# Reading an antibody interface on an HxlR family regulator

The binder covers a largely helical surface of a bacterial HxlR family DNA-binding transcriptional regulator, along with an adjoining loop and a short piece of strand. Charged and nonpolar side chains lie side by side here. Every structure is computed, and every verdict on binding is a prediction drawn from a modeled interface, not a measurement.

Target sequence: MPPESAAPTPSSSSDVLPAAVGPCQPDCPVARAARILDGRWTTRILRDLLGGTRRYSELLHSLSGISPKVLSQRLRLLEQEGIIHKTTTPTVPPRTDYSLTPLGEQVRPVVEAMAVFGNRLQDPS

Starting antibody Fv: VH: EVQLVESGAEVKKPGSSVKVSCKASGGTFSSRAISWVRQAPGQGLEWMGRINPTSGSTRYAQKFQGRVTITADESTSTAYMELSSLRSEDTAVYYCARDLGRFLENAMDYWGQGTTVTVSS VL: QSALTQPASVSGSLGQSVTISCTGTSSDVVVYLGMSWYQQHPGKAPNLMIYDTKRASGVSNRFSGSKSGNTASLTISGLQAEDEADYYCSSSVPFIGVVFGGGTKLTVL

HC and LC mark the binder's heavy and light chains, and residues with neither label belong to the target. Numbering runs sequentially along each chain, not by an antibody scheme. Each variant is compared with the parent, the best design so far, and its changes carry forward only if it becomes the new parent.

## The aromatic contacts and CDR-H2

Can you tell whether LC F95→N affects binding?

Prediction: It seems to, as binding weakens sharply. In CDR-L3, LC F95 rests against target P109, E112 and A113. With asparagine, the binder cannot be placed reliably, suggesting that a small polar amide is a poor substitute for the ring's broad nonpolar face.

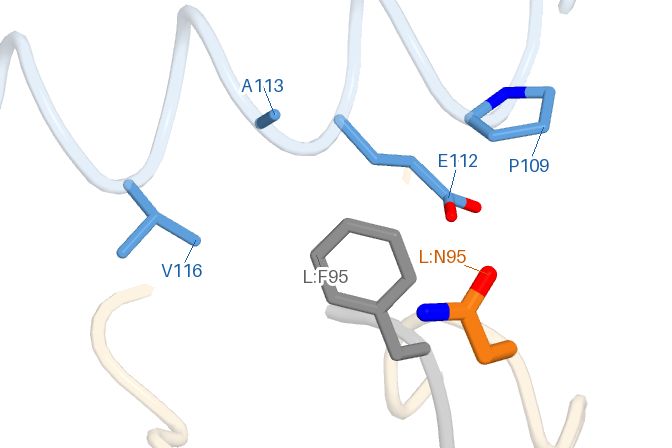
LC F95→N, with the old side chain gray, the new one orange, and target P109, E112, A113 and V116 blue. Each close-up shows one of several predicted models, with close polar atoms joined by dashes; only those that persist from model to model count as bonds in the text.

Which binds more tightly, the parent or a variant with HC R102→K, HC F103→R and LC F95→R?

Prediction: The parent, by far. In CDR-H3, HC R102 grazes target G51 and R54, while HC F103 lies against R47, L50, V111 and E112. The variant has no dependable placement. Replacing two rings with positive charges may be costly, but no single change can be blamed.

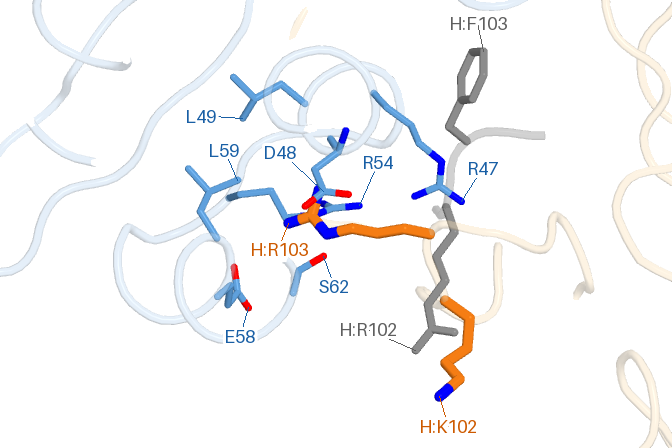
HC F103→R and HC R102→K, overlaid on the parent's pose near target R47, D48 and R54.

Does HC S57→H leave binding unchanged?

Prediction: No, binding goes up. This CDR-H2 position trades hydrogen bonding and packing with target E105 for the same interactions with R108, and HC S55 stops packing against E105. Histidine's longer reach may explain the gain. This variant becomes the parent.

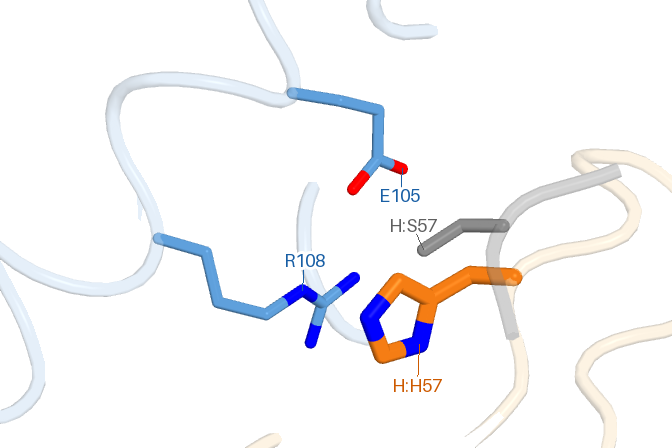
HC S57→H beside target E105 and R108.

Do HC T54→L, HC H57→W and HC L104→V together affect binding?

Prediction: They don't appear to. Tryptophan loses the hydrogen bond to target R108 but lies against both E105 and R108, while the other two positions make only glancing contact before and after. HC R32 gains a salt bridge to E58 but nears the positive R54, so gains and losses may cancel.

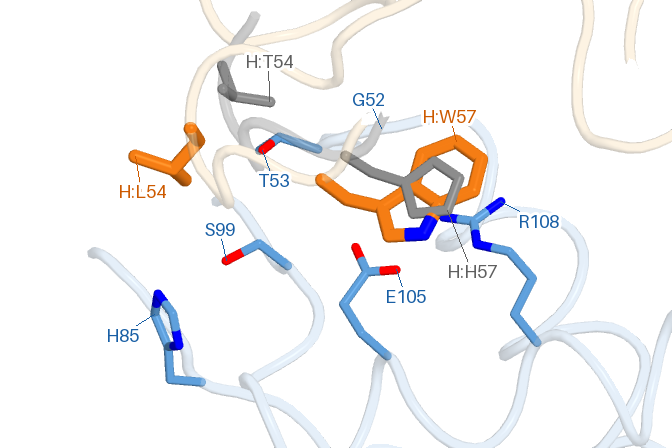
HC H57→W and HC T54→L near target T53, S99, E105 and R108.

## Around CDR-H3 and its neighboring loops

Compare the HC G101→R variant with the parent: which binds more tightly?

Prediction: The parent does. This CDR-H3 position keeps its backbone hydrogen bond to target R54 and adds a salt bridge to E58. However, the arginine presses against the like-charged R54 and the binder shifts, which probably outweighs the new attraction.

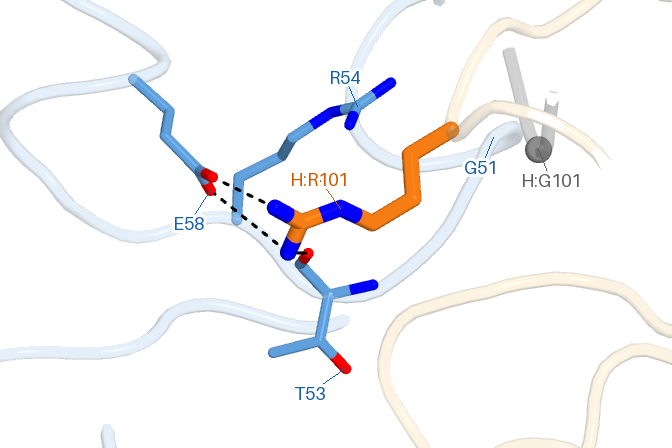
HC G101→R near target R54 and E58.

Does HC R59→K leave binding unchanged?

Prediction: Yes, essentially. In CDR-H2, arginine's salt bridge to target E112 gives way to a lysine with no lasting contact, while HC T54 gains a hydrogen bond to T53. The bridge may contribute little, or the new bond may offset its loss.

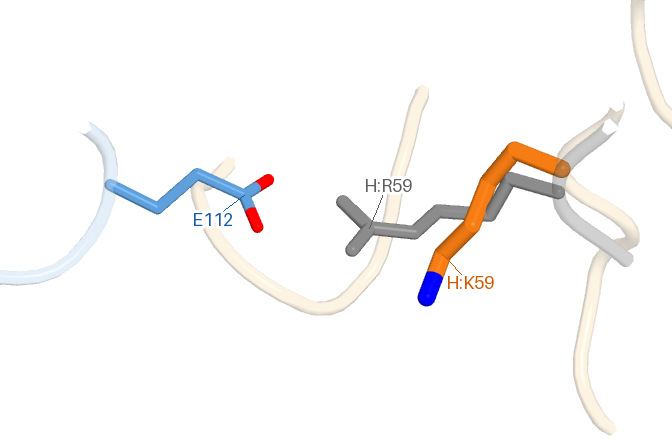
HC R59→K beside target E112.

Can you tell whether HC F103→G affects binding?

Prediction: It seems to, as binding improves. The ring's packing against target R47, L50, V111 and E112 disappears, and glycine only brushes the surface. The binder shifts, HC S55 settles against E105, and HC R32 forms a salt bridge with E58, though near the positive R54. A smaller, more flexible residue may let the loops seat better. This variant becomes the parent.

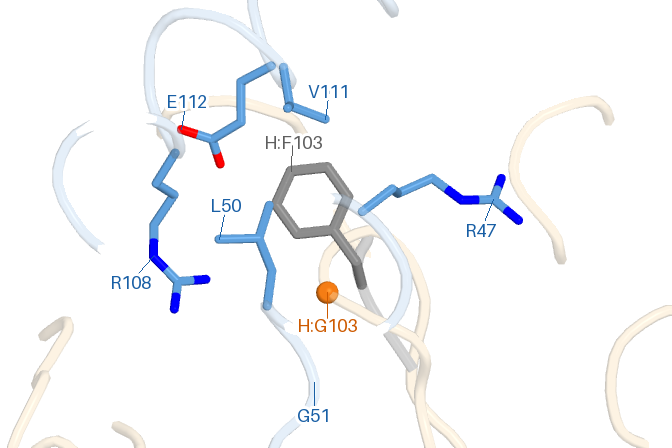
HC F103→G among target R47, L50, V111 and E112.

Which binds more tightly, the parent or a variant with HC S31→D, HC G101→R and LC S27→A?

Prediction: The parent, by a wide margin. In the parent, HC S31 skims the target's G52–R54 loop, the HC G101 backbone bonds to R54, and LC S27 has no stable partner. The variant cannot be positioned with confidence. The arginine, already unfavorable alone, is a plausible contributor.

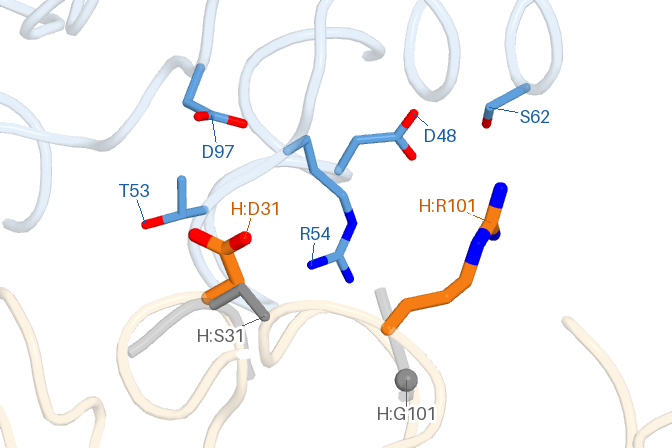
HC G101→R and HC S31→D, overlaid on the parent's pose near target D48, T53 and R54.

Does HC R102→A leave binding unchanged?

Prediction: Yes, about the same. The arginine packs and forms a salt bridge with target D48, and hydrogen-bonds to S62, whereas alanine makes only light contact. Relief from repulsion by nearby R47 may balance those losses.

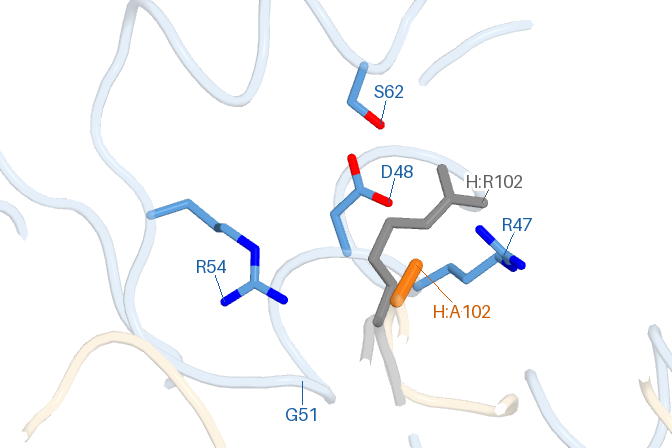
HC R102→A near target R47, D48 and S62.

Do HC G101→H, HC R102→Y and HC G103→F together affect binding?

Prediction: They seem to, as binding weakens. Histidine loses the backbone bond to target R54, and tyrosine leans on R54 instead of engaging D48 and S62. Phenylalanine recovers its old packing, but HC R32 loses its bridge to E58 and HC L104 its packing against E112. Three rings together may crowd this loop.

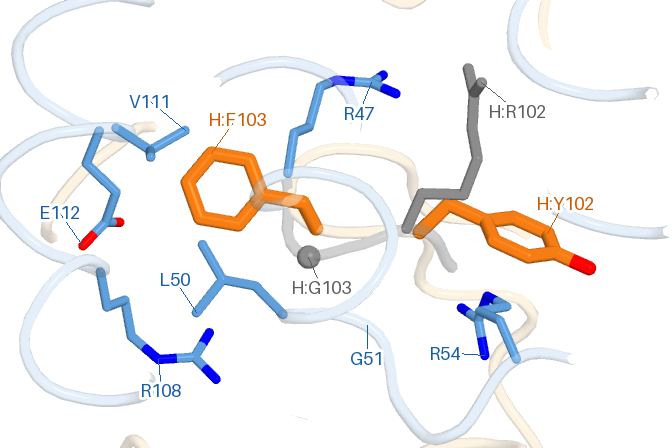
HC G103→F and HC R102→Y near target R47, L50, R54, V111 and E112.

Compare the parent with a variant carrying HC N52→K, HC R102→H and HC G103→Y: which binds more tightly?

Prediction: The parent, by far. There, HC N52 in CDR-H2 hydrogen-bonds to the backbone of target L50, HC R102 pairs with D48, and HC G103 sits lightly near L50. No convincing arrangement emerges for the variant. Added bulk around L50 is a possible cause, though the effects cannot be separated.

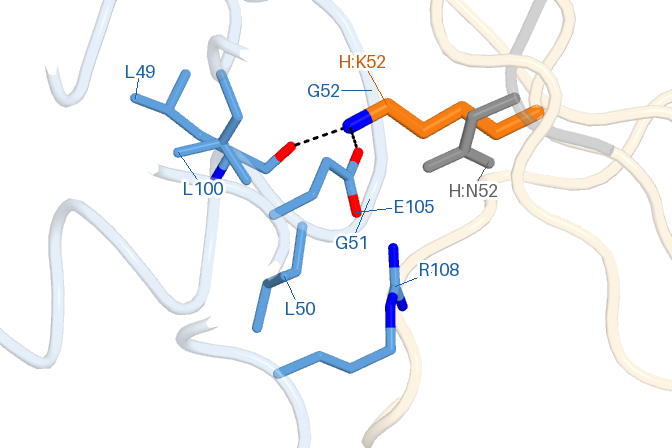
HC N52→K near target L50, G51, E105 and R108.

## Along the helix bearing target R108 and E112

Does HC H57→W on its own leave binding unchanged?

Prediction: Yes, effectively. Both rings lie against target E105 and R108, but only histidine hydrogen-bonds to R108. Ring packing may matter more here than that bond.

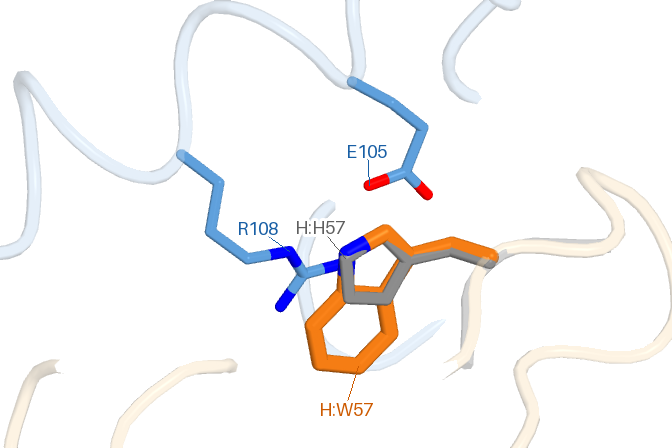
HC H57→W beside target E105 and R108.

Do HC S31→Q, HC R59→E and HC L104→R together affect binding?

Prediction: They seem to, as binding falls steeply. In the parent, HC S31 grazes the target loop, HC R59 pairs with E112, and HC L104 nestles against R47, V111 and E112. The variant's placement is unresolved. Glutamate near E112 and arginine near R47 could each introduce repulsion.

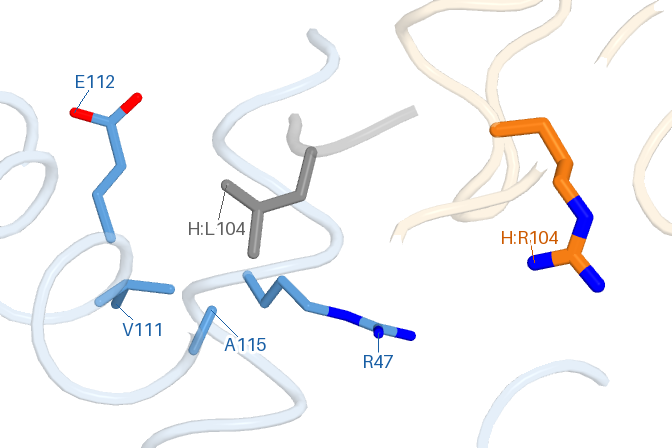
HC L104→R, overlaid on the parent's pose near target R47, V111, E112 and A115.

Which binds more tightly, the HC L104→H variant or the parent?

Prediction: The parent, by a large margin. This CDR-H3 leucine fits against target R47, V111 and E112, and histidine leaves no reliable model of the complex. The site appears to prefer an aliphatic side chain to a polar ring, consistent with valine being tolerated in an earlier combination.

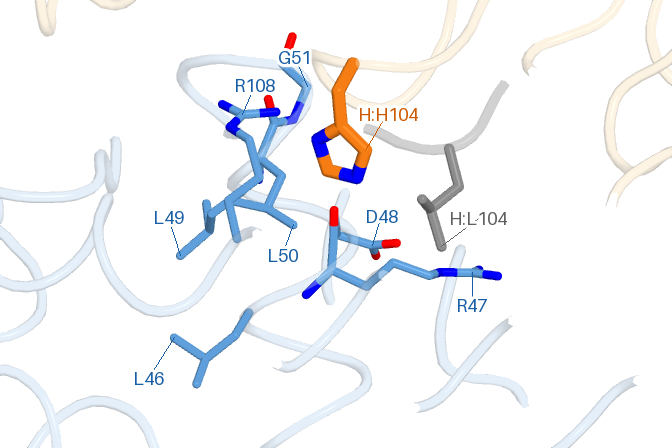
HC L104→H, overlaid on the parent's pose near target R47, L50 and R108.

## CDR-H1, nearby heavy loops and the light chain

Do HC R32→Y, HC N52→R and LC F95→V leave binding unchanged?

Prediction: No, binding drops greatly. In the parent, HC R32 in CDR-H1 lies against target R54 and pairs with E58, HC N52 bonds to the L50 backbone, and LC F95 covers P109, E112 and A113. The variant cannot be placed reliably, perhaps because separate parts of the interface are disturbed at once.

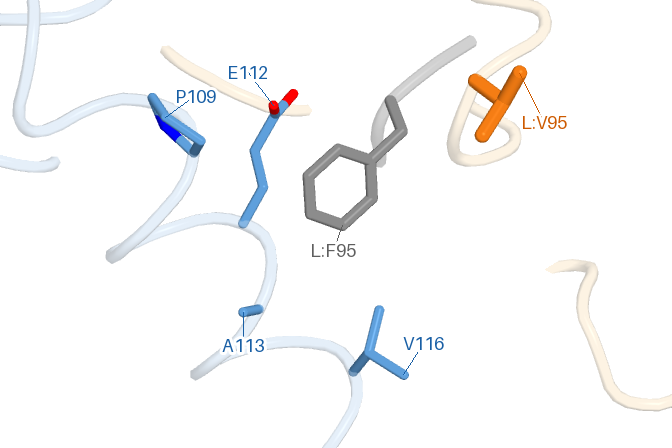
LC F95→V, overlaid on the parent's pose near target P109, E112, A113 and V116.

Can you tell whether HC S30→T, HC R50→E and LC V29→N together affect binding?

Prediction: They seem to, as binding improves. In CDR-H2, HC R50 has no steady partner, whereas glutamate forms a salt bridge with target R108. HC position 30 still only grazes T53, and LC position 29 still makes no lasting contact. HC L104 gains packing against L50, and HC R59 against R108 despite their like charges. HC R32 loses its bridge to E58, and HC N52 and HC H57 lose their hydrogen bonds to L50 and R108, respectively. The new charge pairing plausibly helps, but no variant isolates it. This variant becomes the parent.

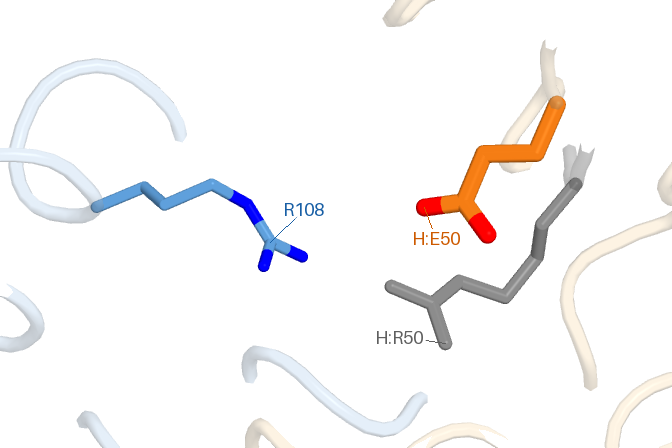
HC R50→E beside target R108.

Which binds more tightly, the parent or a variant with HC R32→G, HC G101→S and LC P94→V?

Prediction: The parent, by far. Glycine removes a positive charge near target R54, serine keeps the backbone bond to R54, and valine, like proline, rests on E112 and V116. Elsewhere, HC S31 loses its backbone bond to T53, HC L104 its packing against L50, and LC L33 its packing against A115. Loop shape may be altered, but the contacts do not fully explain so large a drop.

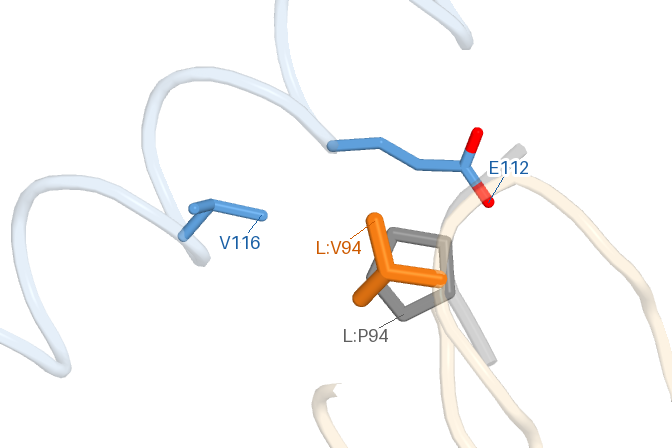
LC P94→V beside target E112 and V116.

## The whole interface

The best design carries HC S30→T, HC R50→E, HC S57→H, HC F103→G and LC V29→N. It is predicted to bind far better than the start, with moderate confidence in its modeled interface.

Final sequence: VH: EVQLVESGAEVKKPGSSVKVSCKASGGTFTSRAISWVRQAPGQGLEWMGEINPTSGHTRYAQKFQGRVTITADESTSTAYMELSSLRSEDTAVYYCARDLGRGLENAMDYWGQGTTVTVSS VL: QSALTQPASVSGSLGQSVTISCTGTSSDNVVYLGMSWYQQHPGKAPNLMIYDTKRASGVSNRFSGSKSGNTASLTISGLQAEDEADYYCSSSVPFIGVVFGGGTKLTVL

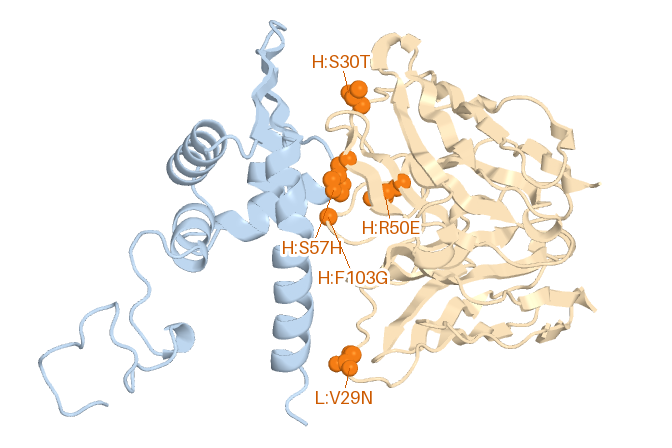
The final complex, with the target pale blue, the binder pale orange, and side chains that differ from the start as orange spheres.

The predictions favor nonpolar contact along the target's P109–V116 stretch, with an aromatic ring at LC 95 and an aliphatic side chain at HC 104. Near target E105 and R108, they favor histidine or tryptophan at HC 57 and, less certainly, an acidic residue at HC 50. Glycine fares best at HC 101, whose backbone bonds to R54, and at HC 103, where it may leave room for the loops to settle.

Salt bridges from HC 59 and HC 102 each appear dispensable. The changes to avoid, by these predictions, are polar or charged replacements at LC 95 and HC 104, a positive side chain at HC 101 beside target R54, and bulky residues crowded into CDR-H3.